# Fitting a helical minibinder to the head closure knob

The starting design is a 78-residue minibinder that lays its first two helices, and the loop between them, against the strands of its target, the head closure knob. All structures and binding effects described here are computed, and none has been measured.

Target sequence: MYKDKVTIKRSQIVLLEDGSDKYNLAEIYVDIPCKLSQNNRSILSDKNDRATSISEDYILTLSPNYELKPNDVAIITTNLNQKLILDIIKPFKYPTHMEVSVRKKSDA

Starting binder: SARARRRDVVQFLEIWMEGGLSFAQRQVVIQELLEAMPPGARRTLRRRLRAASRGEQRAIMREKLEEFRAVLAREANQ

Co-folded model of the target and the binder:
Amino acid sequence: MYKDKVTIKRSQIVLLEDGSDKYNLAEIYVDIPCKLSQNNRSILSDKNDRATSISEDYILTLSPNYELKPNDVAIITTNLNQKLILDIIKPFKYPTHMEVSVRKKSDA
Amino acid sequence: SARARRRDVVQFLEIWMEGGLSFAQRQVVIQELLEAMPPGARRTLRRRLRAASRGEQRAIMREKLEEFRAVLAREANQ
Repeated sequence: MYKDKVTIKRSQIVLLEDGSDKYNLAEIYVDIPCKLSQNNRSILSDKNDRATSISEDYILTLSPNYELKPNDVAIITTNLNQKLILDIIKPFKYPTHMEVSVRKKSDA
Repeated sequence: SARARRRDVVQFLEIWMEGGLSFAQRQVVIQELLEAMPPGARRTLRRRLRAASRGEQRAIMREKLEEFRAVLAREANQ
């Protein structure tokens, strides 16, 4: 049962009349039913730098009728009203559902 | 509702303060924040964010987080 909700946004560049660019996040889908599941995470650390880099991967499960693309942004509202912002990594369609790898970590 | 939107914005700003957001994820937070601002304040805030370094943007987001928390606290007492 899909008790969570996801909104999908996609980057676009809009060229304005004055010749400048405007970055935009277009809403592709709004509040579609889904299930968010968390996978185990690898902890990456460098003992010499004492820094820890942790990435959290999730699986987003939803209807296979939606078309999600790599680099879309997923805004999740859990059934407990927790917000997450995740990147779409890789959709995989099955006949009855779709499983989408999504990730929180980004080193920009 | 406006209260619900403010609660969402607080969560998004808290996510920003945790760090590690991609460019697109940061644009989501900026978009949600601007939409929750009064129309007269949006242009000024957008201009501030566009001109700011990454560290200055963090300071701006912390400022807005405290502002939204204060508004929510006042609403809870009424």

Residues belong to the binder unless marked as the target's. From helix 1, Asp8, Gln11, Phe12 and Ile15 gather around target Lys83, while Glu18 pairs with target Lys104. From helix 2, Val28 rests on a hydrophobic patch made of target Leu25, Val73 and Ile75. Around it, Phe23 meets target Tyr23, Gln25 hydrogen-bonds to target Asp87, and Gln31 and Glu32 engage target Lys9. This design is the current lead, against which each variant is judged until one replaces it.

## The connecting loop and helix 1

The first variant combines Gly20Leu and Arg26Val. Gly20, in the loop, grazes target Lys105 and Ser106, while Arg26 in helix 2 has no lasting contact. Predicted affinity falls, and both changes are dropped. Leu20 leans on target Asp107, Val26 stays clear, and Ser22 gains a hydrogen bond to target Asp87, but Glu18 loses its salt bridge. Replacing a flexible glycine may reshape the loop at that bridge's expense.

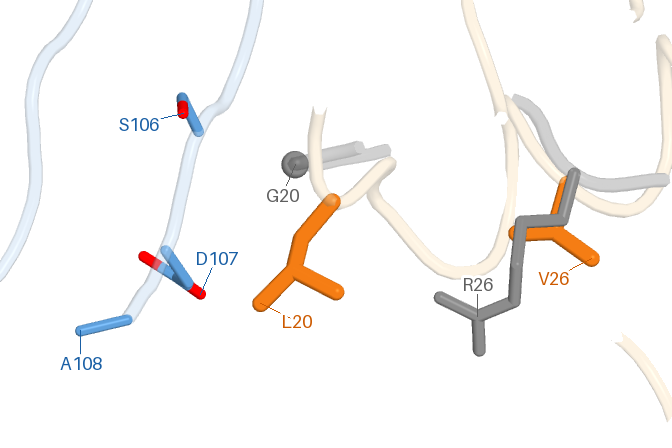
Gly20Leu and Arg26Val near target Ser106, Asp107 and Ala108, with old side chains gray, new ones orange and target residues blue. Throughout, dashed lines are the polar contacts of just the one model drawn; the text goes by what most predictions agree on, which may be fewer bonds.

Phe12Gly removes a ring lying against target Ile75, Lys83 and Ile85, and Met37Gln alters a loop residue with no steady contact. The calculation favors the pair, which becomes the current lead. Gly12 only brushes target Lys83, and Gln37 stays unengaged. Elsewhere, Ser22 hydrogen-bonds to target Asp87, Val28 reaches target Ile85, and Gln31 bonds to the backbone of target Leu25, although Gln11 loses its bond to the backbone of target Lys83. Removing the ring may let helix 2 settle better, but neither change is tested alone.

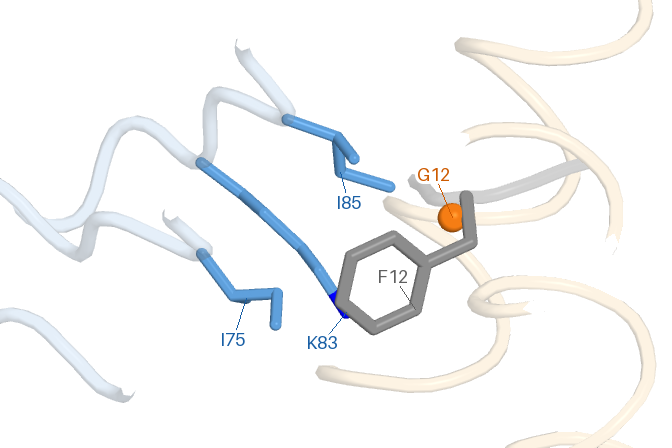
Phe12Gly beside target Ile75, Lys83 and Ile85.

## The target-facing sides of the helices

Gln11Glu comes with Phe23Ile. Gln11 lies against target Lys83 and hydrogen-bonds to the backbone of target Asn81; Phe23 contacts target Tyr23. By the model, this variant is far less likely to bind, and it has no reliable placement. Glutamate cannot donate a hydrogen bond as glutamine does, and isoleucine lacks an aromatic face, so either could be responsible.

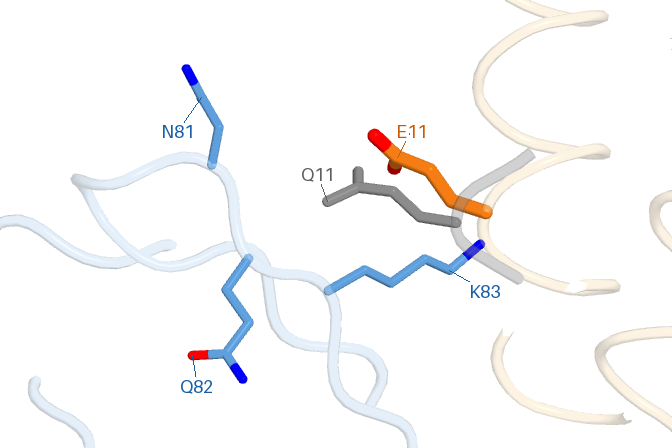
Gln11Glu with target Asn81, Gln82 and Lys83.

Ser22Lys and Gln25Tyr replace hydrogen-bond partners of target Asp87. Gln25 also touches target Ile85 and bonds to the backbone of target Arg103. Predicted affinity falls steeply, leaving the binding geometry uncertain. Although lysine complements aspartate in charge, these larger side chains probably cannot reproduce the compact polar network.

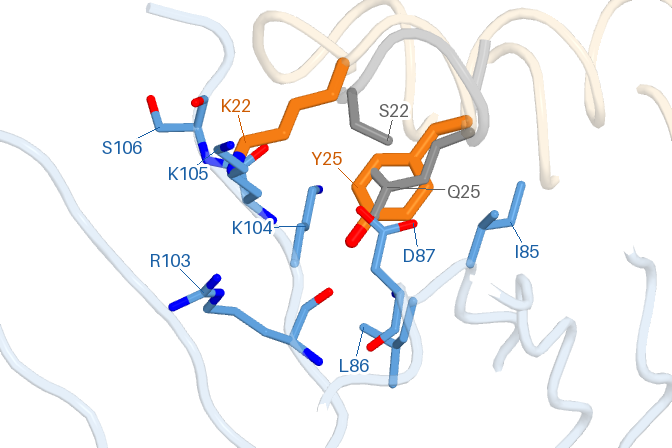
Gln25Tyr and Ser22Lys overlaid on the lead's pose, near target Ile85, Asp87 and Arg103.

Next are Val28Tyr and Val29Trp. Val28 sits among target Leu25, Val73, Ile75 and Ile85, while Val29 just reaches target Ile85. The calculation strongly disfavors the variant and cannot dock it with confidence. Adjacent aromatic rings may be too bulky where the helix meets the strands.

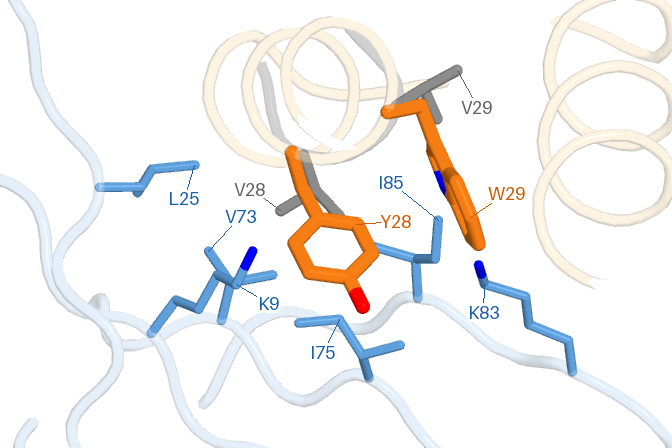
Val28Tyr and Val29Trp overlaid on the lead's pose, against target Leu25, Val73, Ile75 and Ile85.

Glu18Val replaces the salt-bridge partner of target Lys104, and Phe23Tyr adds a hydroxyl to the ring touching target Tyr23. Together they are predicted to destabilize the complex greatly. No dependable structure emerges; the lost charge pair is a plausible cause, though the hydroxyl may contribute.

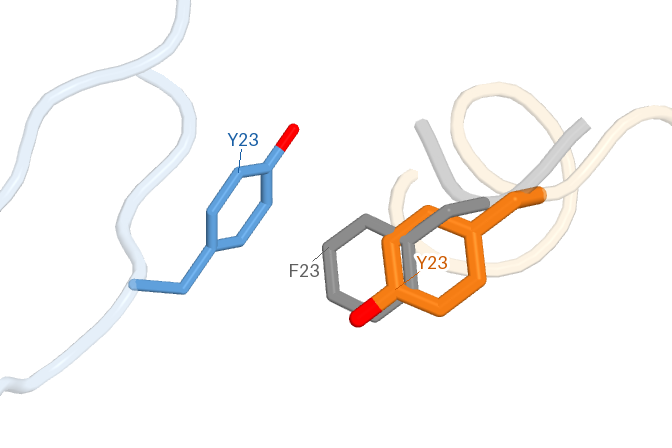
The binder's Phe23Tyr overlaid on the lead's pose, beside target Tyr23.

Glu18Gln neutralizes that same partner of target Lys104, while Val29Phe enlarges the side chain grazing target Ile85. Binding becomes much less likely in the model, with no clear arrangement. An amide cannot form a salt bridge, and the ring may crowd the interface.

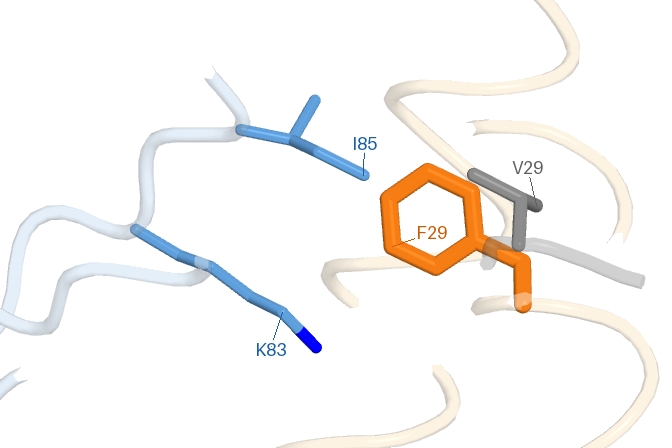
Val29Phe near target Lys83 and Ile85.

Asp8Arg and Ile15Val both lie in helix 1. Asp8 holds target Lys83 through packing, a salt bridge and a backbone hydrogen bond; Ile15 rests on target Lys83 and Ile85. Predicted affinity falls sharply. The model gives no trustworthy complex, but arginine would be expected to repel the lysine, and valine offers less packing surface.

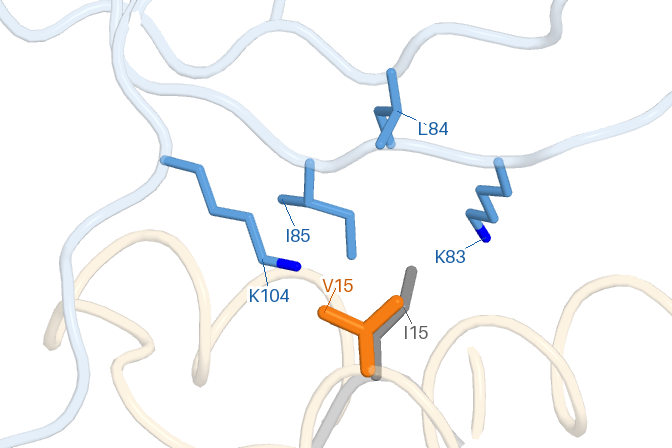
Ile15Val with target Lys83, Leu84, Ile85 and Lys104.

Arg26Ile is paired with Gln27Val. In the current lead, Arg26 forms a salt bridge with target Asp107, and Gln27 lies against target Tyr23. This variant is heavily disfavored by the calculation. Val27 contacts target Tyr23 and Leu25, but Ile26 finds no partner. The extra packing may not repay the lost bridge, and β-branched residues also tend to suit helices less well.

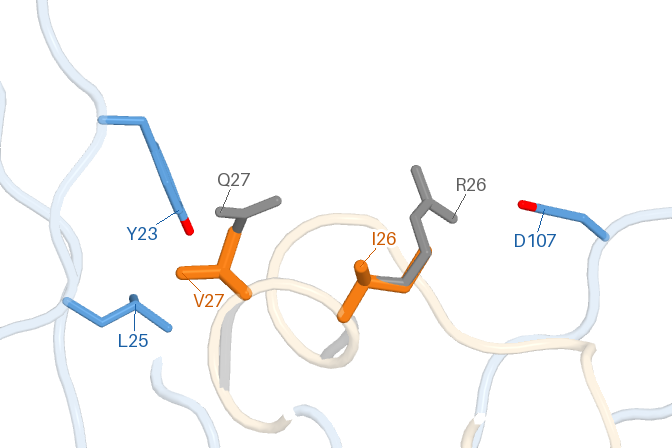
Gln27Val and Arg26Ile with target Tyr23, Leu25 and Asp107.

Gln11Glu and Gln31Glu turn amides into acids. Gln11 bonds to the backbone of target Asn81, and Gln31 to target Lys9 and the backbone of target Leu25. A large fall in predicted affinity follows. Glu11 still touches target Lys83, and Glu31 pairs with target Lys9 and touches target Leu25, but the backbone bonds vanish. This suggests that donating hydrogen bonds matters more here than adding a charge pair.

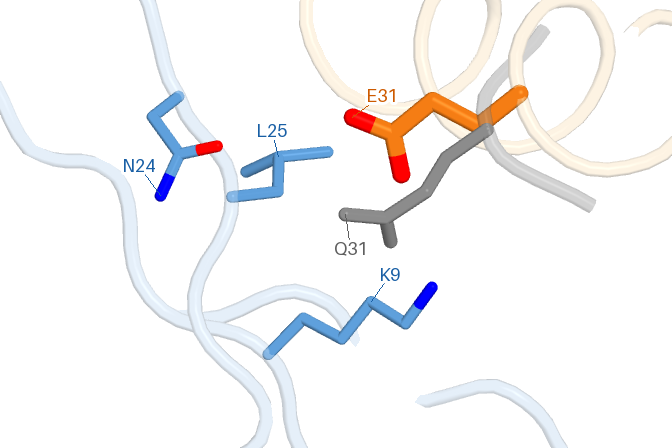
Gln31Glu with target Lys9, Asn24 and Leu25.

## The hydrophobic patch and the loop

Leu21Asp changes a loop residue that skims target Lys104, Lys105 and Asp107, and Val28Leu lengthens the side chain on the hydrophobic patch. The pair is predicted to be strongly destabilizing, and its placement is unresolved. Leucine may overfill the site, while aspartate could be repelled by target Asp107.

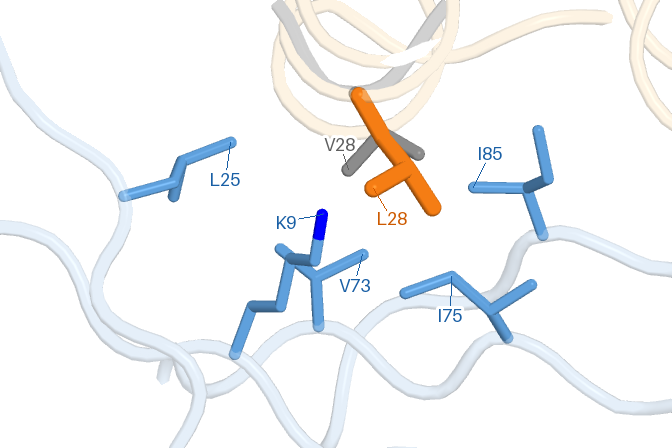
Val28Leu overlaid on the lead's pose, among target Leu25, Val73, Ile75 and Ile85.

Gly19Lys replaces a loop glycine in light contact with target Lys104, and Val28Ile adds a carbon over the same patch. The model finds binding far less likely and settles on no convincing complex. Even this small enlargement may be too much, although a stiffer loop or repulsion between lysines could equally explain the result.

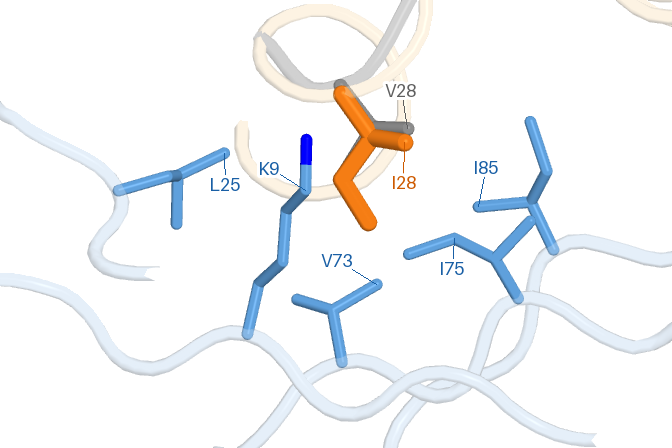
Val28Ile overlaid on the lead's pose, among target Leu25, Val73, Ile75 and Ile85.

Val9Ile and Val29Ile each add a carbon too. Val9 has no persistent target contact, and Val29 grazes target Ile85. Predicted affinity rises, making this variant the current lead. Ile9 remains unengaged, but Ile29 now packs against target Ile85, and Gln11 regains its bond to the backbone of target Lys83. Ile29 probably fills a gap too small for an aromatic ring, though Ile9 may help indirectly.

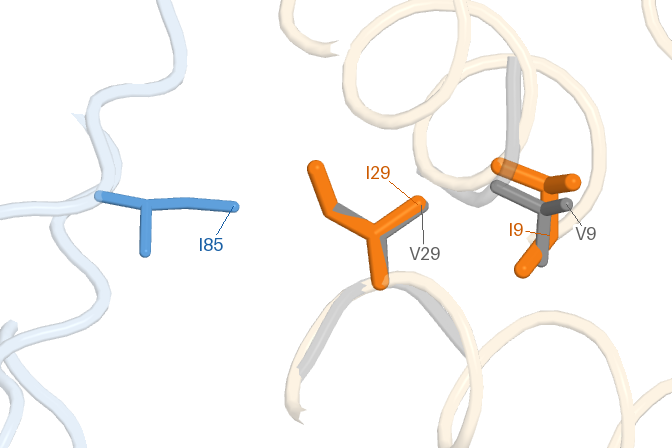
Val29Ile and Val9Ile, shown with target Ile85.

## The polar rim

Ile15Trp enlarges the residue on target Lys83 and Ile85, while Gln25Arg replaces the amide linking target Asp87 and the backbone of target Arg103. The calculation strongly disfavors them and yields no reliable geometry. Tryptophan may be too broad, and arginine too long to preserve that link.

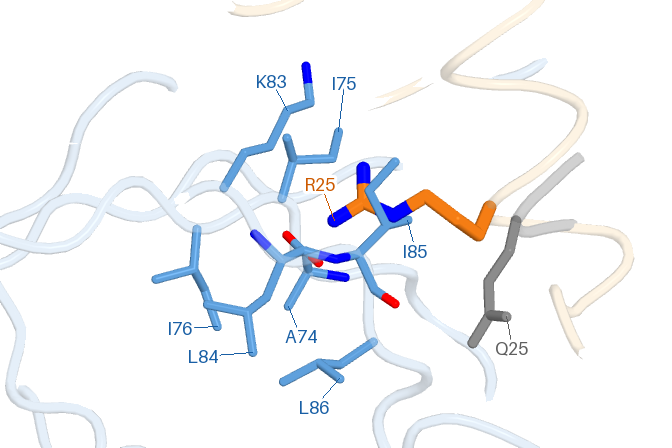
Gln25Arg overlaid on the lead's pose, with target Ile75, Lys83 and Ile85.

Ala24Ser adds a hydroxyl where alanine lightly meets target Tyr23, Leu25, Val73 and Asp87, and Gln25Asn shortens the neighboring amide bonded to target Asp87. Predicted affinity falls a long way, with no well-defined complex. Asparagine may not reach glutamine's partners, and serine may suit this partly nonpolar spot poorly.

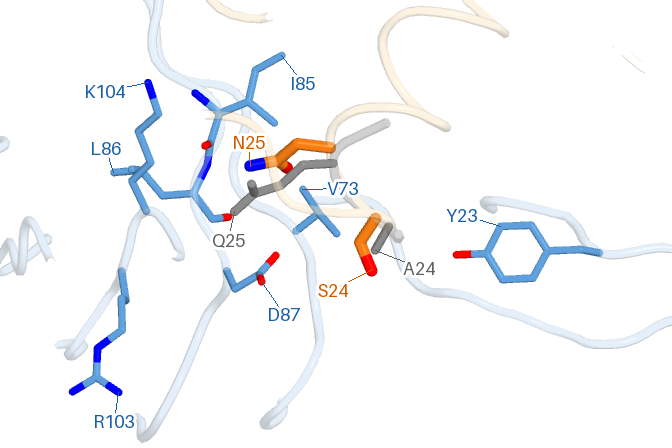
Gln25Asn and Ala24Ser overlaid on the lead's pose, near target Tyr23, Val73, Asp87 and Arg103.

Ile29Val restores valine beside target Ile85, and Gln31Thr shortens the partner of target Lys9 and the target Leu25 backbone. By the model, the variant is much less likely to bind and cannot be placed securely. Earlier leads dock with Val29, so suspicion falls mainly on threonine's short reach.

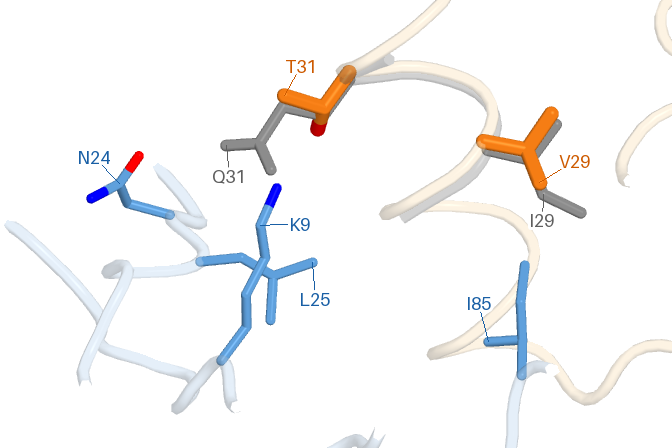
Gln31Thr and Ile29Val overlaid on the lead's pose, with target Lys9, Leu25 and Ile85.

Gly20Glu and Ala24Tyr enlarge lightly engaged residues: Gly20 skims target Lys105 through Asp107, and Ala24 borders the hydrophobic patch. They are predicted to destabilize the complex. Glu20 only grazes the target, while Tyr24 lies against target Ser11, Asn71 and Val73. However, Gln27 leaves target Tyr23, and Gln11 loses its bond to the target Lys83 backbone, suggesting that added bulk shifts the binder.

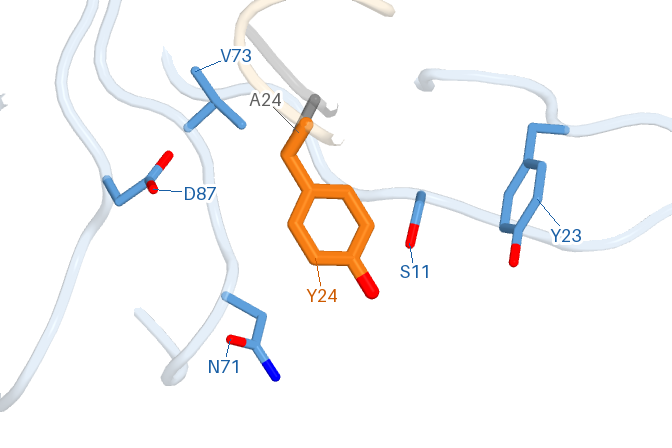
Ala24Tyr with target Ser11, Tyr23, Asn71, Val73 and Asp87.

Asp8Glu lengthens the acid paired with target Lys83, and Ala24Arg extends from the same border of the patch. Predicted affinity falls. Arg24 hydrogen-bonds to target Ser11 and contacts target Asn71 and Val73. Glu8 still touches target Lys83 but forms no salt bridge, and Gln11 loses its bond to that lysine's backbone. The gains apparently do not offset these losses.

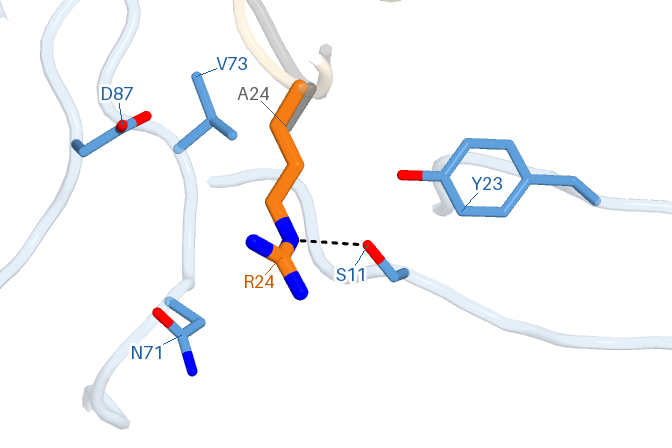
Ala24Arg with target Ser11, Tyr23, Asn71, Val73 and Asp87.

Gln25Glu and Gln31Arg put charges on the residues bonded to target Asp87 and Lys9, respectively. The pair is strongly disfavored by the calculation, which finds no convincing placement. Each new charge matches that of its former partner, so repulsion is a likely cause.

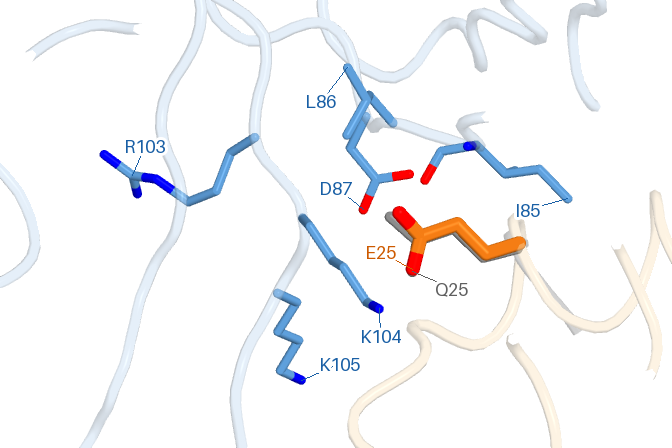
Gln25Glu overlaid on the lead's pose, near target Ile85, Asp87 and Arg103.

## The interface as a whole

The best design carries Val9Ile, Phe12Gly, Val29Ile and Met37Gln. Its predicted affinity is far above that of the start, and its interface is modelled with confidence.

Final binder: SARARRRDIVQGLEIWMEGGLSFAQRQVIIQELLEAQPPGARRTLRRRLRAASRGEQRAIMREKLEEFRAVLAREANQ

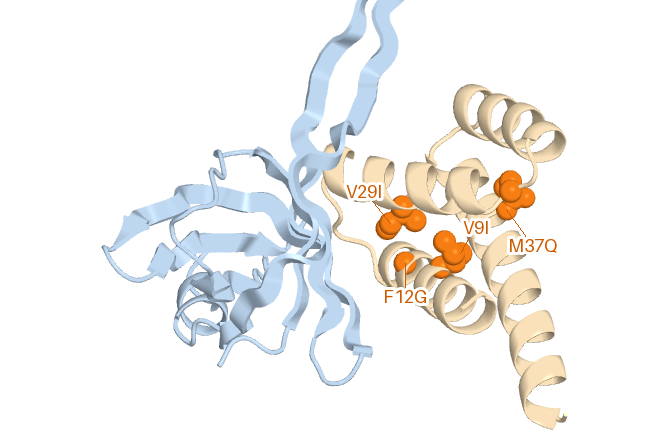
The final complex, with the target pale blue, the binder pale orange and side chains that differ from the start as orange spheres.

Because the changes come in pairs, preferences at single positions remain inferences. The predictions favor a compact aliphatic center: Val28 on target Leu25, Val73, Ile75 and Ile85, with Ile15 and Ile29 also covering target Ile85. Phe23 and Gln27 meet target Tyr23, while position 12 needs no ring.

Around this center, they favor neutral hydrogen-bonding groups of suitable length: Gln11, Gln25 and Gln31 reaching the target backbone, and Ser22 joining Gln25 at target Asp87. Acids face the target's lysines, with Glu18 at target Lys104 and both Asp8 and, in the final model, Glu32 at target Lys83.

The calculation disfavors variants that enlarge Val28 or Ala24, put aromatic rings at position 29, replace loop Gly19 or Gly20, disturb the salt bridges of Asp8, Glu18 or Arg26, or alter the length or charge of the backbone-binding glutamines.